Side-chain replacements in a nanobody directed at an Anolis galectin

A site built largely from β-strands poses two chemical problems at once: its exposed backbone needs hydrogen-bond partners to replace water, and its side chains need a complementary surface. The site considered here, on a galectin from Anolis carolinensis, also included polar and charged loop residues. All structures and binding outcomes described below were computed by prediction, and none was measured.

The target sequence was: MVLVSGSVQRSCKRFQIDFQCGSAPSPRPDVAFHFNARFDESCMVGNSFERGNWQHEQRKQDMPFRKGHPFEIRFLVTNGSFKVAVDGRHVFEFIHRIPLYRVEAISVSGGIEVASINFQGPVRSRLFGGRS

The starting binder, a nanobody of 121 residues, was: QVQLVETGGGSVQAGDSLTLSCAASERNIETMSMGWYRQVPGKEREPVAALQAGSVEGNYADSVEGRFTISRDNAKNTMYLRMSSLKPEDTAVYYCAAGEAESKTFLRIYWGQGTQVTVSS

A model of the two together, with the target as the first chain:
């Protein structure tokens, strides 16, 4: 599991967390899971970047983040998916498109101030119980 | 750059114990978050246990809690997974992984090559 904690800048339009299949910025690596919070569209977007191209967007019309406020994002990587919880609430699930072993880095960018990014231990699956 | 090498895998009987080792090079593991994952053929890797940088308290998947113990020996730069009361469903390739924050916005992830654990009934 991966934990990202920080705060949303008051001017934030978007931010993203990328599970990258490489650590070099150029050429742009494949992205196994692009998690993109878009305040300007009031949604969360998941996607993959494969061989220089974005794939099909998975959209959820929900915004669990608030401008100017702190947050904790937990990414639980399961056998079948990435499960995302924000401040202890499950908000997004992304079925694997790229094999997990290809992920070599996690990067954070956009209108947030990051306090930390690190591994967390496995959490009970009940904590990530989804709502549709 | 960090290199991770797993050892200690093998074949055992249900109810047996086995200890896996993950030796690291190039970096002190004390400052890294580390963990164990396992993979059954045809499935993705799943988390088993993890240990935060600077912590002695491990976190465990529900399926292994009470049976597995993660620890590290900073002097040997090695992480361990002590597996007891092994079950056939614990059969998998076990991988160690480490996360190193190169900055507040970039986490580098390293994987070992894996070690096979086979538990016969």
């Amino acid at each position: 599991m991966v934990l990202v904690s920080g705060s949303v800048q008051r001017s934030c339009k978007r931010f993203q967390i990328d599970f990258q299949c490489g650590s070099a910025p150029s050429p742009r690596p494949d992205v196994a899971f692009h998690f993109n919070a878009r305040f300007d569209e009031s949604c969360m977007v998941g996607n993959s970047f494969e061989r220089g191209n974005w794939q099909h967007e998975q959209r959820k019309q929900d915004m669990p983040f608030r401008k100017g406020h702190p947050f904790e994002i937990r990414f639980l990587v399961t056998n079948g998916s990435f499960k995302v919880a924000v401040d202890g609430r499950h908000v997004f699930e992304f079925i694997h498109r790229i094999p997990l072993y290809r992920v070599e880095a996690i990067s954070v960018s956009g209108g947030i101030e990051v306090a930390s990014i690190n591994f967390q231990g496995p959490v009970r699956s009940r904590l990530f119980g989804g709502r549709s | 750059q960090v290199q991770l090498v797993e050892t200690g895998g093998g074949s055992v009987q249900a109810g047996d114990s086995l200890t896996l080792s993950c030796a690291a090079s190039e970096r002190n593991i004390e400052t890294m978050s580390m963990g164990w994952y396992r993979q059954v053929p045809g499935k993705e890797r799943e988390p088993v246990a993890a240990l935060q940088a600077g912590s002695v308290e491990g976190n465990y998947a529900d399926s292994v809690e009470g049976r597995f113990t993660i620890s590290r020996d900073n002097a040997k730069n090695t992480m361990y997974l002590r597996m007891s009361s092994l079950k056939p469903e614990d059969t998998a390739v076990y991988y160690c992984a480490a996360g190193e924050a190169e900055s507040k916005t970039f986490l580098r992830i390293y994987w070992g090559q894996g070690t096979q654990v086979t538990v016969s009934s």

Numbering is sequential along each chain and follows no antibody convention. In the starting model, the binder's CDR3 ran alongside a target strand, with Thr105, Leu107 and Ile109 forming backbone hydrogen bonds to target Val108, Ile106 and Glu104, respectively. Binder Ser33 and Gln52 met target Phe119, while framework residues Asp62 and Glu65 formed salt bridges with target Arg124. Each variant was built on and compared with the best design so far, termed the incumbent.

The predicted effect of R108V+I109T on affinity was strongly detrimental. Binder Arg108 had hydrogen-bonded to target Ser23, and binder Ile109 had rested against target Glu104 and Ile106. Valine offers no side-chain hydrogen bond, and threonine is smaller and more polar than isoleucine, so either replacement could have contributed. The variant could not be placed reliably on the target, leaving its contacts unknown.

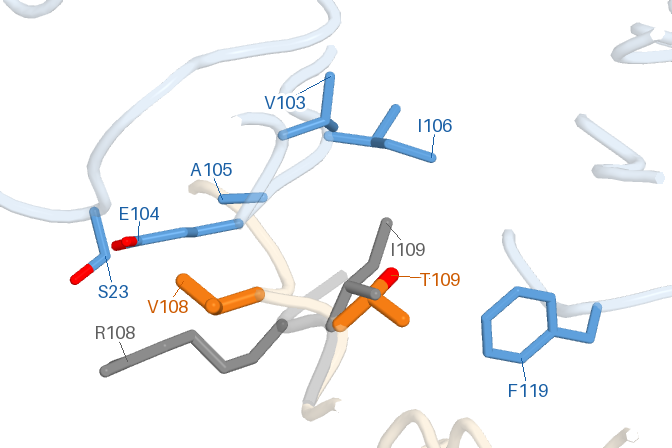
R108V+I109T overlaid on the incumbent's pose near target Ser23, Glu104 and Ile106, with old side chains in gray, new ones in orange and target residues in blue. These views use one predicted model apiece and draw its polar contacts as dashes; the text goes by what most predictions agree on, which may be fewer bonds.

Once F106M+R108V was introduced, binding was expected to fall far below that of the incumbent. Binder Phe106 had lain against target Ser23, Ala105 and Ser107, so both replacements altered residues touching the same Ser23. Losing the ring and the hydrogen-bond donor together may have loosened this part of CDR3, although no dependable binding geometry emerged to support that reading.

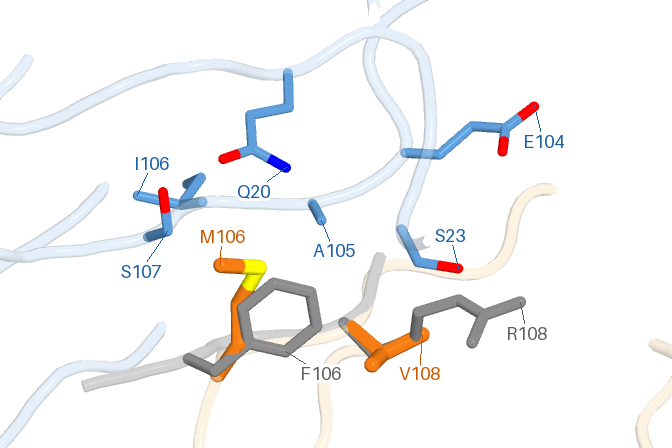
F106M+R108V overlaid on the incumbent's pose, beside target Ser23, Ala105 and Ser107.

With K104F in place, the binder was predicted to underperform the incumbent by a wide margin. Binder Lys104 had leaned on target Val114, a nonpolar neighbour that might seem to suit phenylalanine. The variant's placement was uncertain, however, and the old contact does not reveal whether lost charge, lost flexibility or added bulk was responsible.

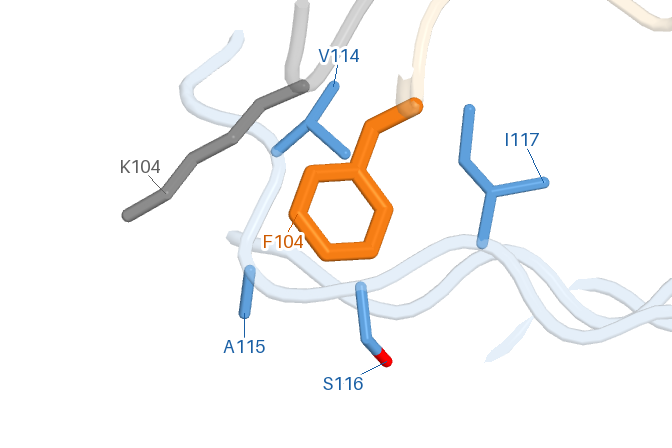
K104F beside target Val114, Ala115, Ser116 and Ile117.

The modelled grip of F106M+L107V was about as tight as before. Binder Met106 kept only target Ser107 among the ring's former partners. Binder Val107 preserved the backbone bond to target Ile106, while its packing shifted from target Ile106 and Ile117 to Ile117 and Phe119. Binder Thr105 also stopped packing against target Val108. The surviving strand pairing plausibly allowed these rearrangements, but the starting design remained the incumbent.

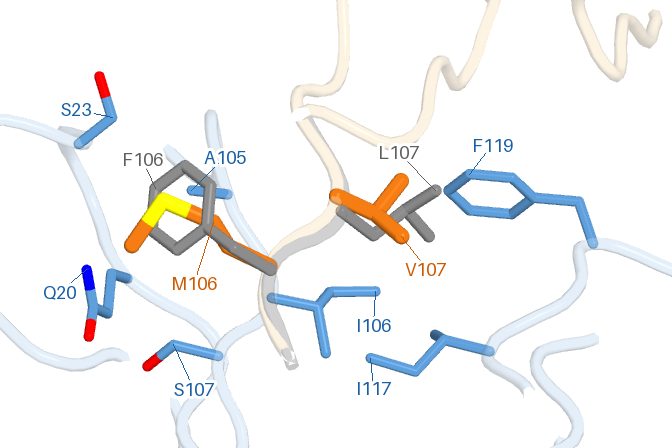
F106M+L107V with target Ile106, Ser107, Ile117 and Phe119.

After F106L+R108K, the binder was predicted to hold the target about as tightly as the incumbent did. Binder Leu106, like methionine, touched only target Ser107, and binder Lys108 reproduced both the hydrogen bond and the packing at target Ser23. The aromatic ring thus appeared dispensable when position 108 remained long and basic. Neither replacement was retained.

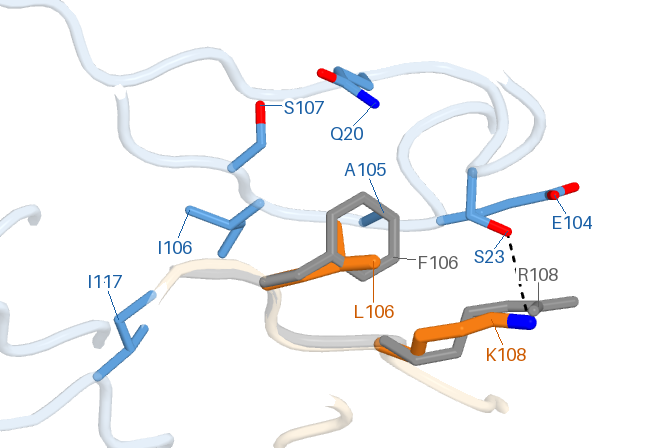
F106L+R108K near target Ser23, Ala105 and Ser107.

Incorporating R108Y+I109M sharply reduced predicted affinity, and no trustworthy arrangement of the complex was obtained. As with R108V+I109T, the binder's partner for target Ser23 changed together with the branched side chain lying on target Glu104 and Ile106. Methionine preserves nonpolar character, so that property at position 109 was apparently insufficient to sustain this pair.

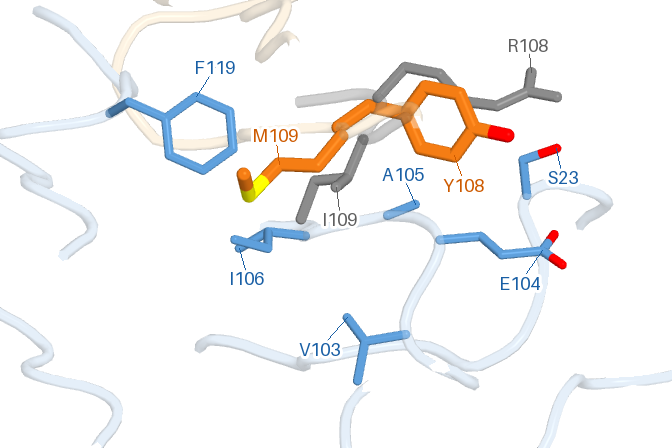
R108Y+I109M overlaid on the incumbent's pose, near target Ser23, Glu104 and Ile106.

The computed effect of G99F on affinity was beneficial, and this variant became the incumbent. Binder Gly99, at the start of CDR3, had only grazed target Phe119. The new phenylalanine packed against that residue, and binder Ala50 in CDR2 gained contact with it as well. The likely explanation was fuller burial of an aromatic side chain that glycine could do little to cover.

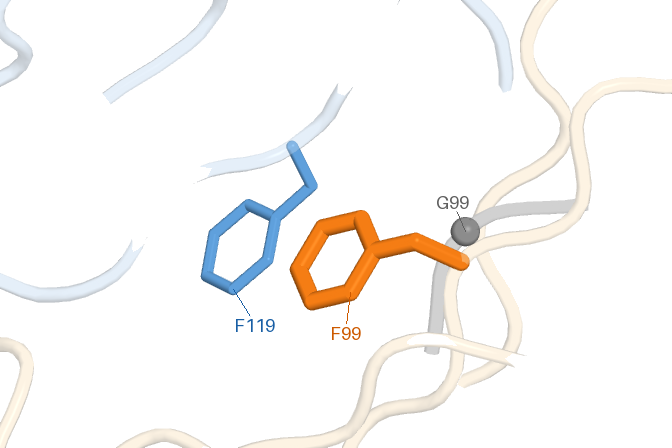
G99F beside target Phe119.

Once I109V was added to the G99F design, binding was expected to stay about level, and the incumbent was kept. Binder Val109 maintained the backbone bond and packing with target Glu104 but no longer reached target Ile106. That reach seemed to matter little here, with the side chain still branched and nonpolar.

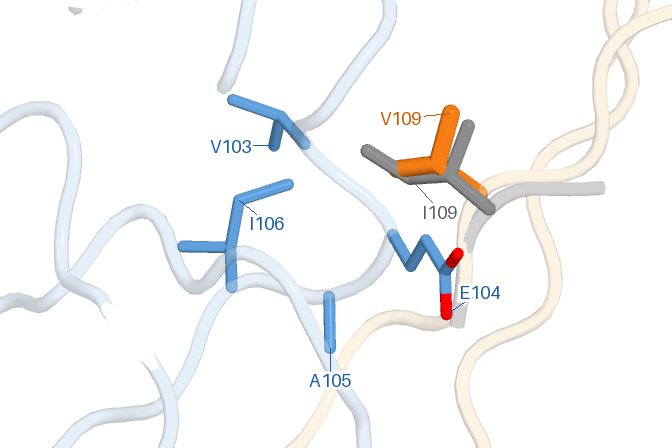
I109V alongside target Val103, Glu104, Ala105 and Ile106.

With S103Y in place, the binder was predicted to underperform the incumbent. Binder Ser103 had marginal contact with target Ile117, and the larger tyrosine found no consistent partner. Elsewhere, binder Asn59 gained packing against target Gly121, while binder Arg108 lost its packing against target Ser23. An indirect effect on the shape of CDR3 was possible, but these contacts did not establish one.

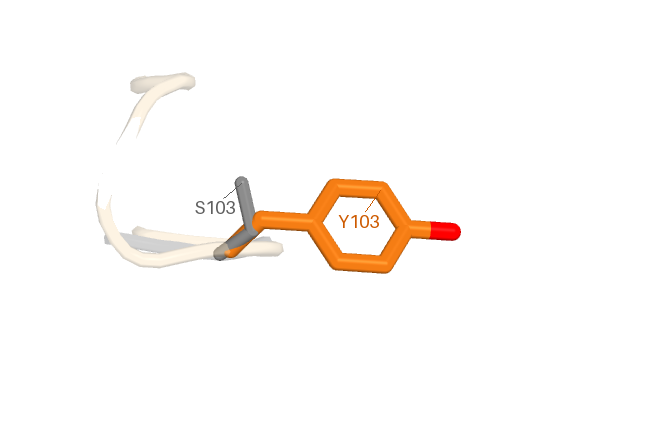
S103Y, with no target residue near enough to be drawn.

The modelled grip of Q52N+F99L was far looser than the incumbent's. Binder Gln52 had hydrogen-bonded to the backbone of target Phe119, which asparagine, shorter by one methylene, scarcely reached. Binder Leu99 still lay against that phenylalanine, and binder Arg108 lost packing with target Ser23. The missing hydrogen bond and the smaller, nonaromatic side chain at position 99 were both plausible costs, and could not be separated.

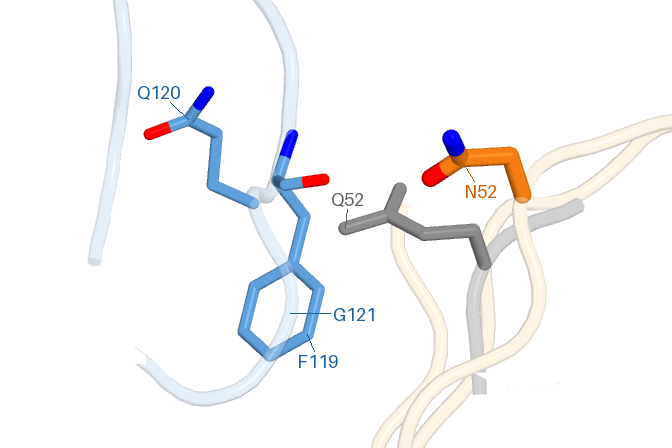
Q52N near target Phe119, Gln120 and Gly121.

After Q52Y+F99K, the binder was expected to hold the target much more loosely than the incumbent did. Binder Tyr52 lacked the bond to target Phe119 and merely brushed target Gly121. Binder Lys99 still packed against target Phe119, but brought a charge near a nonpolar surface, and binder Ala50 lost contact there. Simply touching this target residue from position 99 therefore seemed insufficient when the ring and the glutamine were both removed.

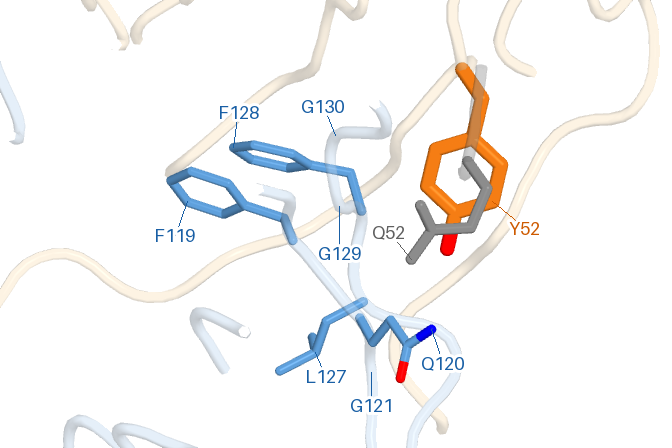
Q52Y with target Phe119 to Gly121 and Leu127 to Gly130.

Incorporating M34L+E102V raised predicted affinity, and both replacements joined G99F in a new incumbent. The contacts did not explain the gain. Binder Leu34 in CDR1, like the methionine before it, hardly touched target Phe119, and binder position 102 made no persistent target contact as either glutamate or valine. Binder Arg108 even lost packing against target Ser23, though its hydrogen bond survived. Changes in internal packing, loop conformation or net charge were possible causes, and neither replacement could be credited alone.

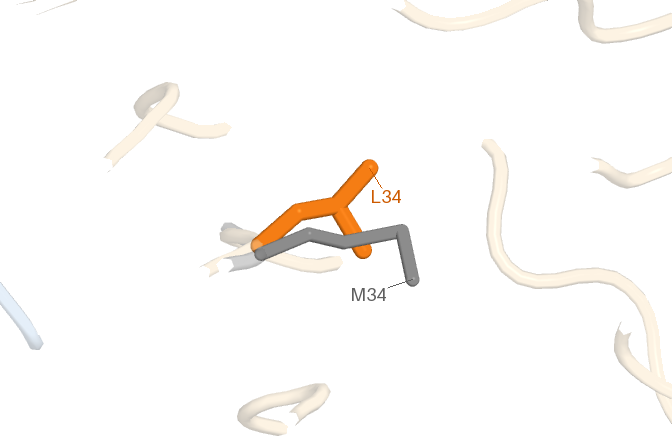
M34L, with no target residue close enough to appear.

The predicted effect of R108Y on this incumbent's affinity was detrimental. Binder Tyr108 rested against target Ser23 without the arginine's hydrogen bond, and new packing of binder Lys104 against target Val114 and Ala115 did not compensate. Together with the tolerated lysine, this single replacement suggested that position 108 favored a flexible, positively charged donor over an aromatic ring.

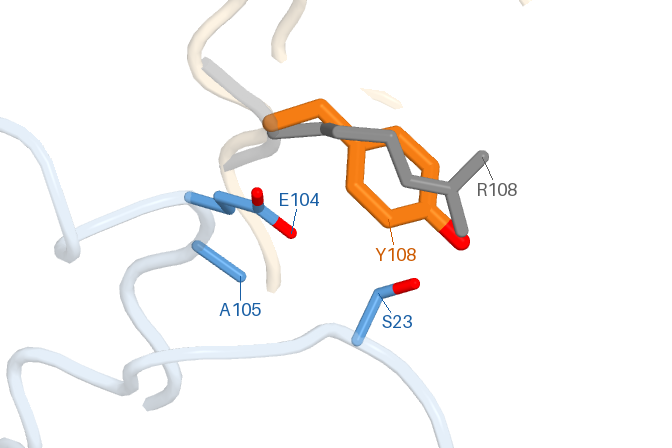
R108Y beside target Ser23, Glu104 and Ala105.

Once M32F+F106Y was introduced, binding was expected to remain roughly level with the incumbent, which was retained. Binder Tyr106 kept the phenylalanine's contacts and added a hydrogen bond to the backbone of target Ser23, against which binder Arg108 packed again. Binder position 32 had no stable target contact in either form. The added bond may have done little more than repay the cost of removing water from the hydroxyl.

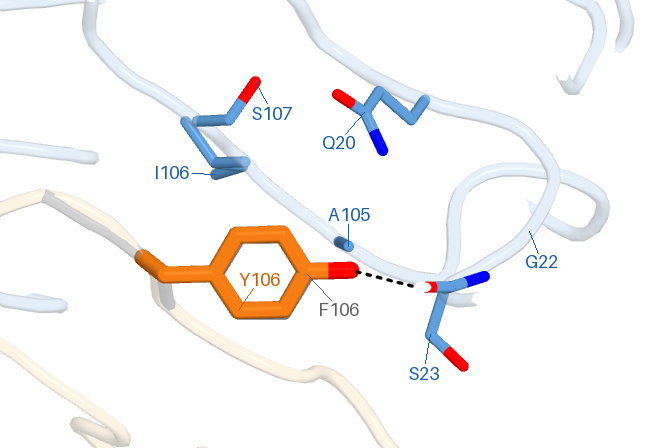
F106Y with target Ser23, Ala105 and Ser107.

With N28T+F106Y in place, the binder was predicted to roughly match the incumbent and did not displace it. Binder Tyr106 again bonded to the backbone of target Ser23, while binder Arg108 regained packing there and added a bond to the backbone of target Glu104. Binder position 28 engaged the target neither before nor after. In two different pairings, then, extra hydrogen bonding in this region brought no evident advantage.

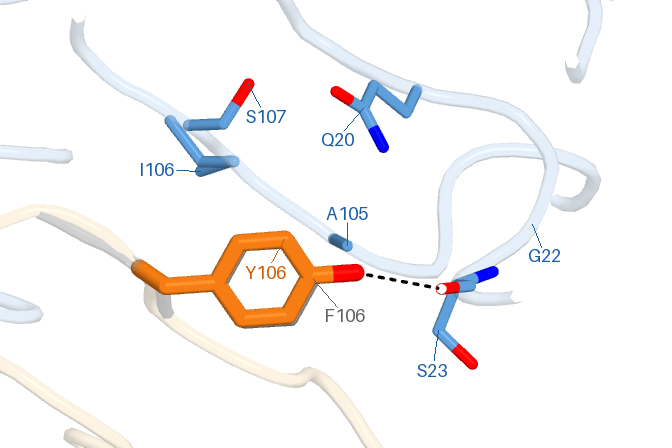
F106Y near target Gln20, Gly22, Ser23 and Ser107.

The computed grip of A50S+I109V was looser than the incumbent's. Binder Ser50 stayed against target Phe119 but exchanged packing on target Gly121 for a hydrogen bond to its backbone. Binder Val109 again fell short of target Ile106, and binder Lys43 lost contact with target Asn79. Because I109V alone had been neutral in an earlier incumbent, the hydroxyl beside a nonpolar patch was the likelier liability, although a joint effect remained possible.

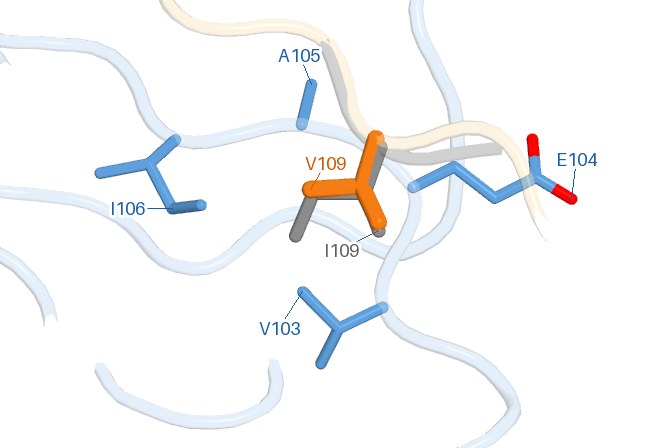
I109V beside target Glu104 and Ile106.

After L34D+A50S, the binder was predicted to hold the target more loosely than the incumbent did. Binder Ser50 made the same exchange at target Gly121, and binder Asp34 remained at the margin of target Phe119. Position 34 usually points into a nanobody's core, where a carboxylate would be costly. Both serine-bearing variants fared worse, but neither isolated that replacement.

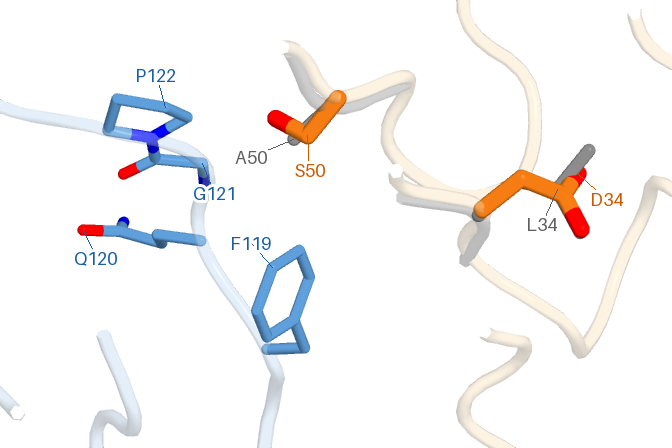
L34D+A50S with target Phe119, Gln120, Gly121 and Pro122.

The best design overall therefore carried M34L+G99F+E102V. It was predicted to bind far better than the starting nanobody, with moderate confidence in the modelled interface.

Its sequence was: QVQLVETGGGSVQAGDSLTLSCAASERNIETMSLGWYRQVPGKEREPVAALQAGSVEGNYADSVEGRFTISRDNAKNTMYLRMSSLKPEDTAVYYCAAFEAVSKTFLRIYWGQGTQVTVSS

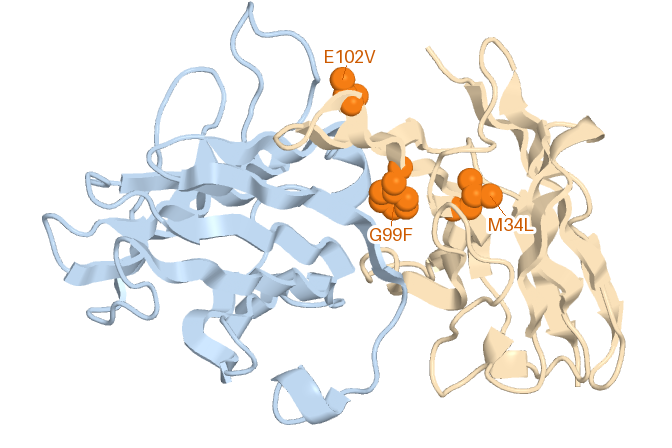
The whole final complex, with the target in pale blue, the binder in pale orange and side chains that differ from the start as orange spheres.

Taken together, the predictions favored a binder that paired CDR3 with the target strand from Glu104 to Val108 and covered target Phe119. Binder positions 105, 107 and 109 supplied the backbone bonds, with leucine or valine accepted at 107 and isoleucine or valine at 109, although valine there was neutral only when tried alone. Binder position 106 accommodated phenylalanine, tyrosine, leucine or methionine, provided that 108 offered arginine or lysine to target Ser23. Around target Phe119, the favored binder residues were phenylalanine at 99, a small nonpolar alanine at 50, and a glutamine long enough to reach the backbone from 52. Binder Leu34 and Val102 were favored as a pair, for reasons the contacts left open.

The binder's framework completed the interface through contacts that were never varied, including Glu44 with target Asn79 and Leu100, Arg45 with target Tyr101, and the acidic Asp62 and Glu65 with target Arg124. Within the binder, the predictions disfavored the aromatic replacements tried at 103, 104 and 108, the paired changes at 52 and 99 or at 108 and 109, and the combinations containing serine at 50. Covering the target's nonpolar surface while preserving existing hydrogen bonds appeared more productive than adding new ones.